A binder to this colicin D immunity protein domain-containing protein, from an unclassified Pseudoalteromonas, faces a surface on which acidic side chains are interspersed with aromatic rings. Covering such a site means displacing water from charged groups, a cost that packing and hydrogen bonds must repay. The binder here is a nanobody, numbered sequentially along its chain. All structures and binding effects are computed, and none has been tested experimentally.

Target sequence: MSPIMNNLRELLLTFTAGNKNIKSFCDDFYRLHDLGEDQTEYSEEFSEQLDSLSELTGRFSDVEEDLAKYPSVYISERELVEKINKVKDFLNLEEG

Starting nanobody: QVQLQESGGGLVQAGGSLRLSCAASGQTFGNRDHGWFRQAPGKEREFVALIFKTTGSTYYADSVQGRFTISRDNAETTVYLQMNSLKPEDTAVYYCAAAPSYNTFHEESYAYWGQGTQVTVSS

Structure prediction before any mutation:
């Protein structure tokens, strides 16, 4: 498993175990995936999942007014967590 | 480090158009989301437009939807804001910003900012 995949796995596990809040997850994911300049050899399908997750972290809002007023733009923590779990499951399939 | 510089501002008649540019220097531009914000005199800085680096999806404030278009060039060195059908209410200093991690319509989430370019729309 590449170093970047190890870091993503650890981030996903730390979050899903309840040991990291959603805002810290978004920050750490952005640094690992979006700001990372290292080349990573992912399958095209996994890369698409990560890019999709990146857009959803960007659309995440914990401001209830945003969610009520702009439902086609913002997503809730619940929606983001659902996607995080899907990416975690996909990472397990990519490994094995 | 990313450094951002806006250009293309100026004075224009209502109904006119302007194209703002945001150029990055220092480091590779291309793996960052970008937004435009604006600040009118006596008001808080407000979100205008956003483009996601990974999907190319774009989002706009309601007040500019259908009139403004955010885009980036193929070399990913410049982000643009095409502003059509300008109104006096669009008068503001326009800021380019980059690298939000969440709450992308809120200025607090952006790590990098330009100095701003003045847009003045006369009636």

In the starting model, CDR1 lies against target Tyr30 and Leu35, CDR2 meets the helix running through target Asp51 to Arg59, and CDR3 reaches from target Lys23 to Tyr74. Each candidate is compared with its parent, the best design up to that point, and only improvements are carried forward.

The model indicates that F52G weakens the interface. In CDR2, Phe52 rests on target Gly58 and Arg59, whereas the glycine variant cannot be placed reliably. The ring plausibly covers the space that the target's glycine leaves open.

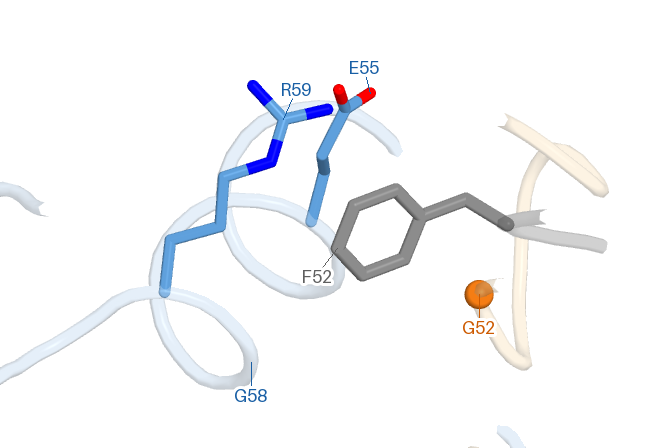
F52G beside target Glu55, Gly58 and Arg59, with the old side chain gray, the new residue orange and the target blue. These views use one predicted model apiece and draw its polar contacts as dashes; the discussion ignores those that don't recur across predictions.

After T28A, the binder is predicted to hold the target about as tightly as the parent does. Neither residue makes a lasting contact from this CDR1 position.

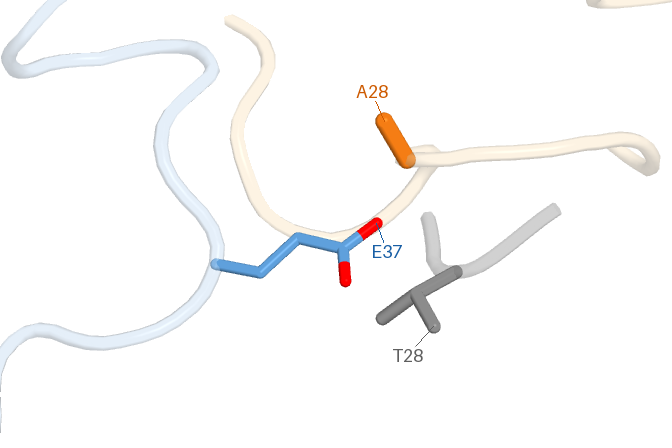
T28A with target Glu37.

A99S+N103Q is expected to leave binding essentially as it is. In CDR3, Ser99 only grazes target Tyr30, against which alanine packs. Binder Gln103 keeps the main-chain hydrogen bond to target Phe60, adds bonds to Gly58 and Asp62, and touches Ser61. The two mutations may offset each other, or both may matter little.

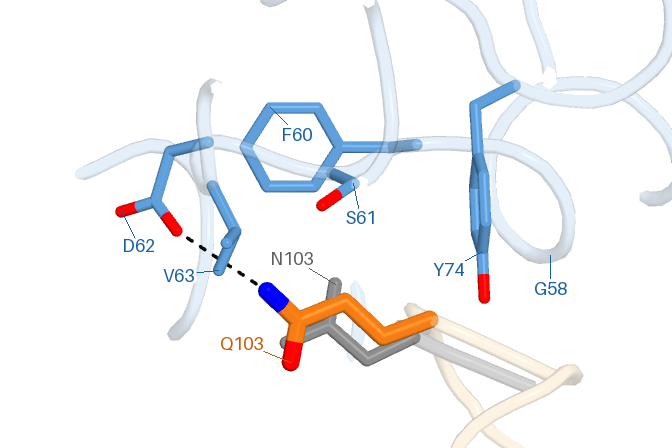
N103Q with target Gly58, Phe60, Ser61 and Asp62.

T28S probably makes no difference to modelled binding. Unlike threonine, the serine hydrogen-bonds to the backbone of target Leu35, but a peripheral bond may be worth little more than one to water.

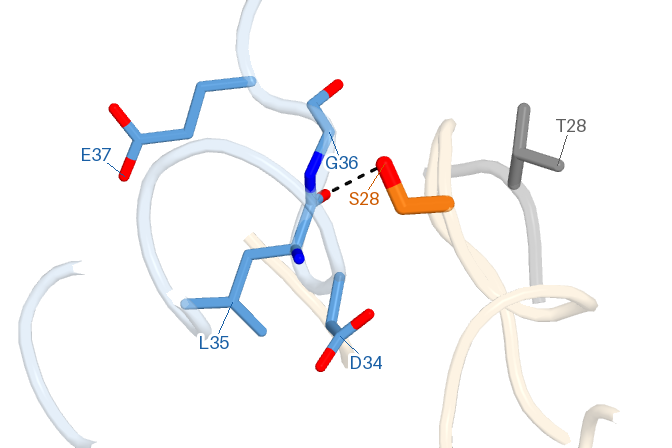
T28S near target Leu35 and Glu37, with the old binder superimposed on the new pose.

Predicted binding by F52L+F105Y trails that of the parent. Binder Phe52 covers target Gly58 and Arg59, and Phe105 in CDR3 lies against target Val73 and Tyr74. The variant has no dependable pose, so neither its contacts nor each mutation's share can be judged.

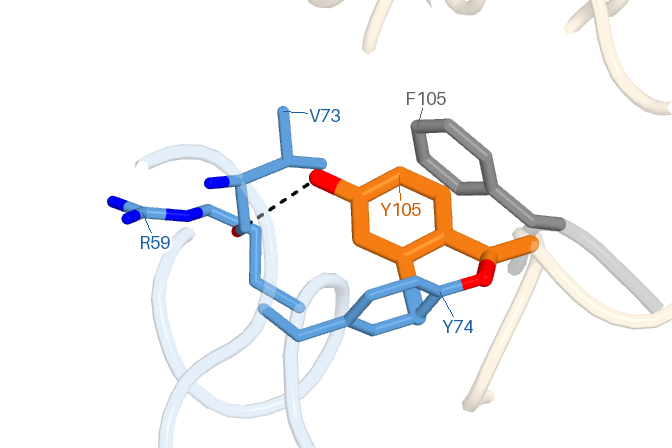
F105Y with target Arg59, Val73 and Tyr74.

According to the model, T54R+A99D strengthens the interface, and this candidate becomes the parent. In CDR2, Thr54 merely touches target Asp51, whereas arginine forms a salt bridge with it and also packs against and hydrogen-bonds to target His33. Binder Asp99 retains alanine's packing on target Tyr30 and adds a hydrogen bond. A cation seems suited to the acidic surroundings, although the gain belongs to the pair.

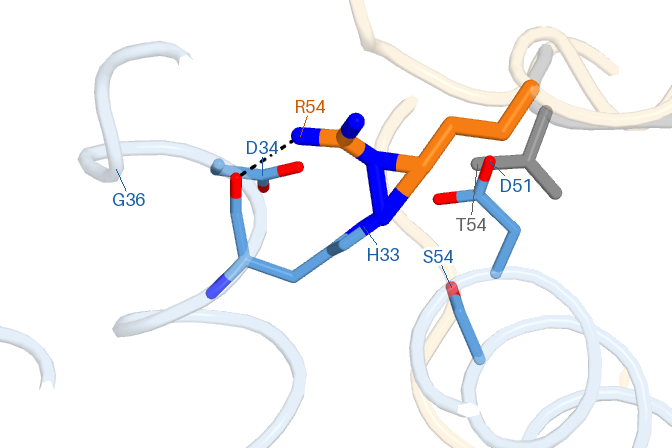
T54R with target His33, Asp34 and Asp51.

After D33N, the binder is predicted to hold the target far more tightly, and the mutation is kept. Either CDR1 residue makes a backbone hydrogen bond to target Tyr30. Elsewhere, binder Asn31 gains a bond to target Asp38, and binder Ser101 a main-chain bond to target Gly58. Asparagine preserves shape while removing charge, so relief of repulsion near target Asp34 is a reasonable inference.

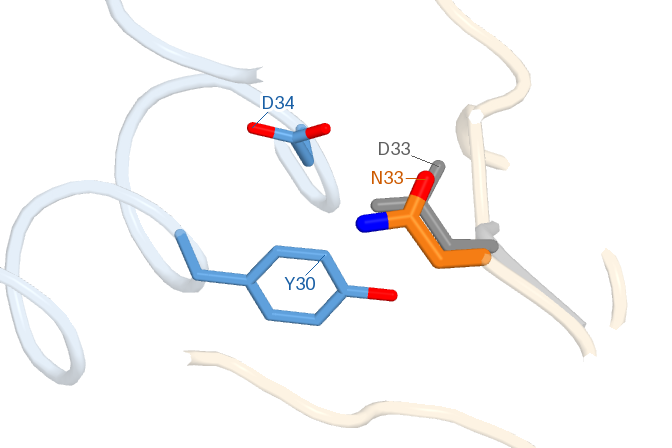
D33N with target Tyr30 and Asp34.

T55Q+T104N is expected to weaken binding. In CDR2, Thr55 touches target Asp51 and hydrogen-bonds to Glu55, but glutamine keeps only the Asp51 contact. In CDR3, Asn104 still packs against and bonds to target Gly58, now through its own backbone. Losing target Glu55 may be the cost, though neither mutation is tried alone.

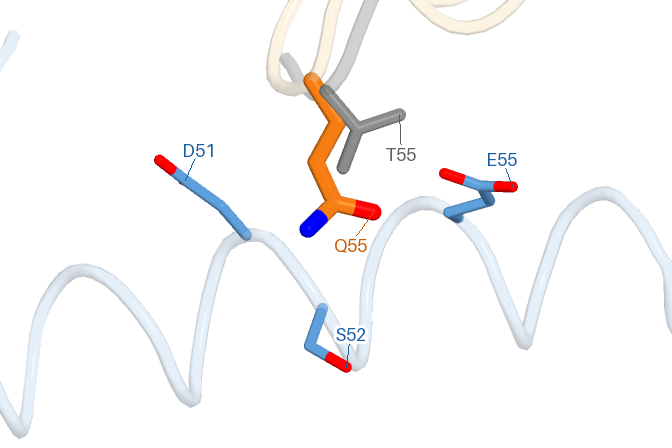
T55Q with target Asp51, Ser52 and Glu55.

D99R probably impairs binding severely, by the model's estimate. Arginine still lies against target Tyr30 but loses aspartate's hydrogen bond to it and brings positive charge close to target Arg31. Repulsion and bulk may together unsettle CDR3, where binder Ser101, Asn103 and Phe105 also lose hydrogen bonds. Even on an acidic target, local charge seems to matter.

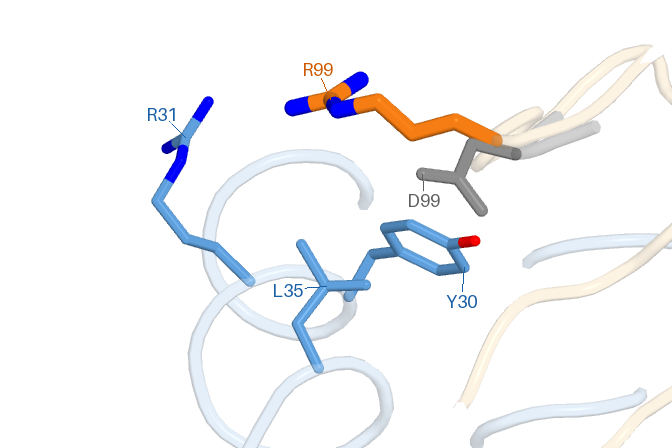
D99R with target Tyr30, Arg31 and Leu35.

Computed binding by N31S resembles that of the parent. In CDR1, Asn31 bonds to target Asp38 and the backbone of Asp34, while serine has no persistent partner. These bonds therefore appear dispensable, or are compensated by small shifts elsewhere.

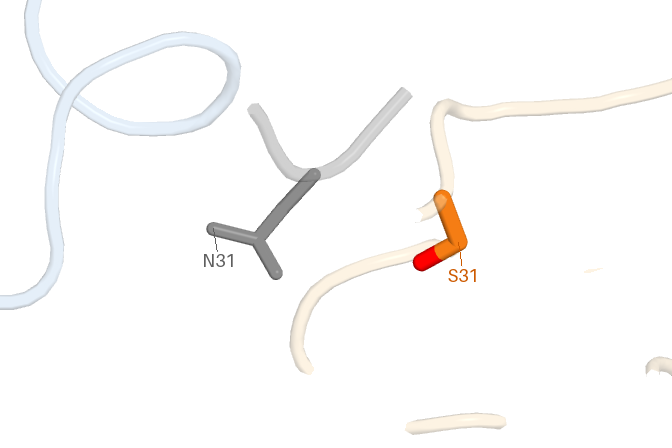
N31S with the old binder superimposed on the new pose and no target residue near enough to draw.

The model finds that F52W weakens the interface. Tryptophan keeps phenylalanine's contacts with target Glu55 and Gly58 and adds hydrogen bonds to Ser54, but leaves Arg59. Binder Tyr59 also loses target Val73, suggesting that the larger ring disturbs the neighbouring fit.

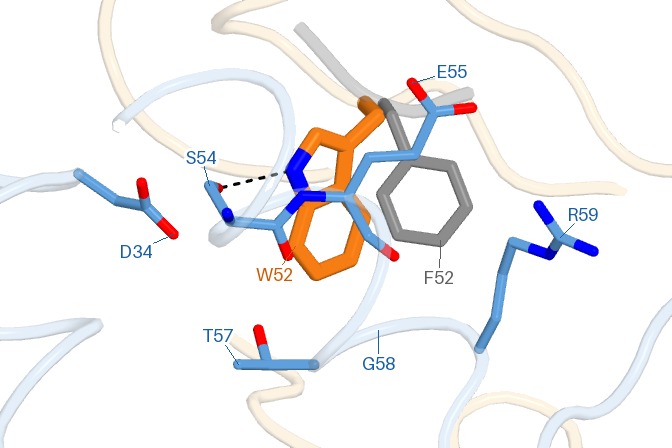
F52W with target Ser54, Glu55, Gly58 and Arg59.

After S101Y+Y102N, the binder is predicted to hold the target far more loosely. In the parent's CDR3, Ser101 sits against target Asp27 and Tyr30 and bonds to Asp27 and Gly58, while binder Tyr102 covers target Lys23, Cys26 and Phe60. Both replacements only brush the surface. The pair likely puts a ring where space is tight and removes one where it fits.

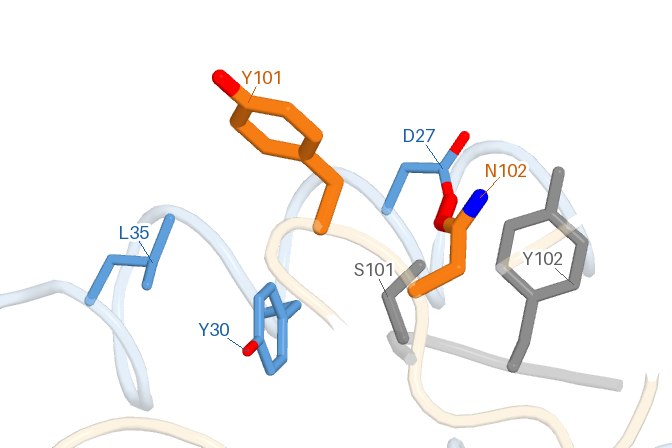
S101Y+Y102N near target Asp27, Tyr30 and Leu35, with the old binder superimposed on the new pose.

R54G is expected to weaken binding. In this parent, the arginine lies along target His33, Asp34 and Asp51, bonds to the His33 backbone and forms its salt bridge with Asp38. Glycine scarcely reaches Asp51, and a salt bridge gained between binder Lys53 and target Asp34 does not make up the difference. The arginine thus appears to contribute in its own right.

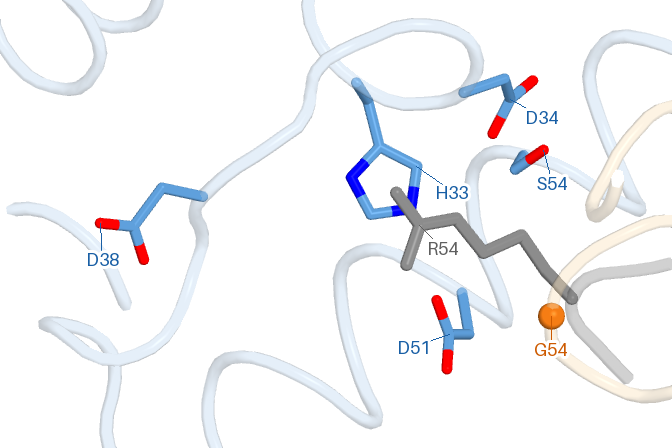
R54G with target His33, Asp34, Asp38 and Asp51.

S101T probably improves modelled binding, and it is carried forward. Threonine repeats serine's contacts with target Asp27, Tyr30 and Gly58, so these do not explain the gain. Its extra methyl group may fill space or restrict the loop's motion.

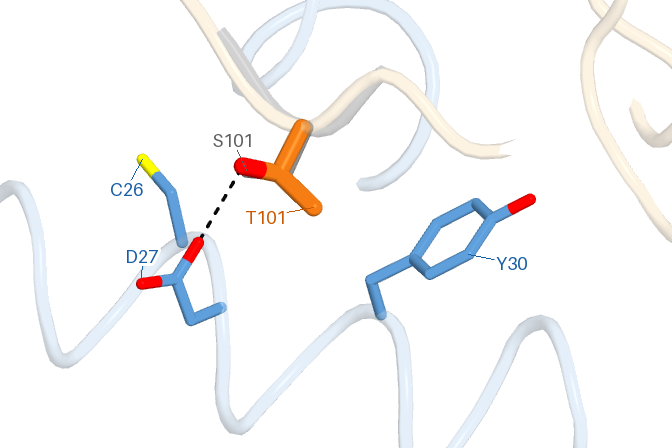
S101T with target Cys26, Asp27 and Tyr30.

Predicted binding by F52M+Y102R falls far behind that of the parent. Methionine keeps target Gly58 but gives up Glu55 and Arg59. Arginine retains tyrosine's packing partners and adds a salt bridge to target Asp27, while binder Thr101 loses its bond to target Gly58. Flexible chains may substitute poorly for flat rings, but their separate effects are unresolved.

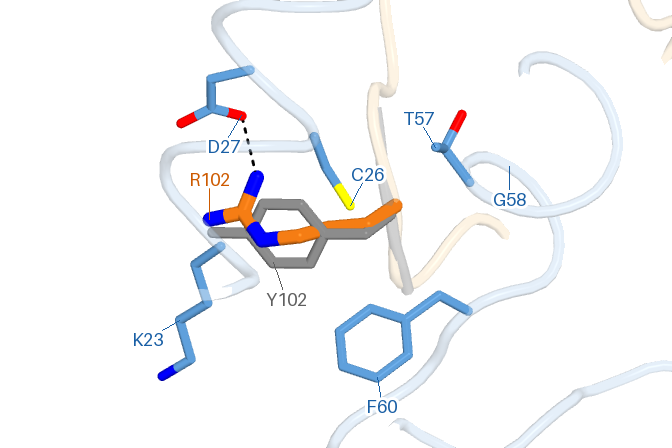
Y102R with target Lys23, Cys26, Asp27 and Phe60.

In the model, F52Y weakens the interface. Tyrosine preserves the packing on target Glu55, Gly58 and Arg59 and adds a hydrogen bond to the Gly58 backbone. However, binder Thr101 loses its own bond to that glycine, and binder Tyr59 parts from target Arg59. Accommodating the hydroxyl seems to cost more than its bond returns.

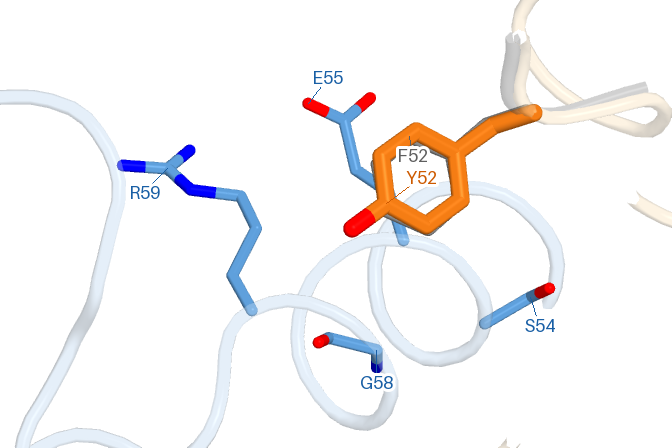
F52Y with target Glu55, Gly58 and Arg59.

The best design overall is D33N+T54R+A99D+S101T, which has a confidently modelled interface and is predicted to bind far better than the starting nanobody.

Its sequence: QVQLQESGGGLVQAGGSLRLSCAASGQTFGNRNHGWFRQAPGKEREFVALIFKRTGSTYYADSVQGRFTISRDNAETTVYLQMNSLKPEDTAVYYCAADPTYNTFHEESYAYWGQGTQVTVSS

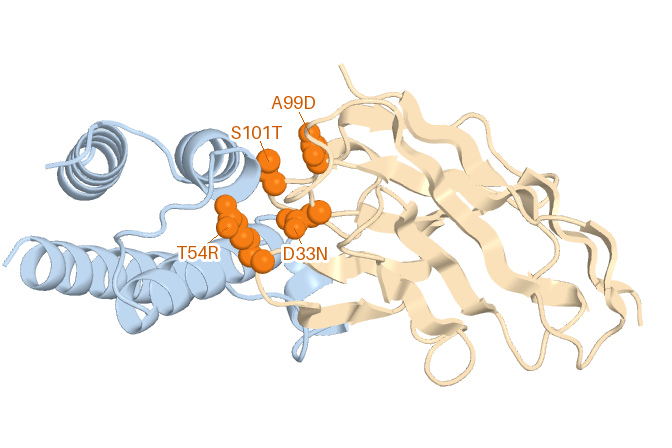
The whole complex, with the target pale blue, the binder pale orange and the side chains of D33N+T54R+A99D+S101T as orange spheres.

The predictions favor an interface carried by CDR2 and CDR3, with charge matched to each position's surroundings. On the binder, this means arginine at 54 among the target's carboxylates and neutral asparagine rather than aspartate at 33. Position 99, near target Tyr30 and Arg31, accepts aspartate and strongly disfavors arginine. Position 52 prefers phenylalanine over target Gly58, with glycine, tryptophan and tyrosine each faring worse, and position 101 prefers a compact hydroxyl side chain, threonine above serine.

Binder Thr55, Tyr102, Thr104 and Phe105 are best retained, although the evidence for them comes from paired mutations, whereas positions 28 and 31 tolerate the small residues tried. The predictions argue against stripping rings from the interface, enlarging closely fitted side chains, or accepting a new hydrogen bond or salt bridge at the expense of the surrounding fit.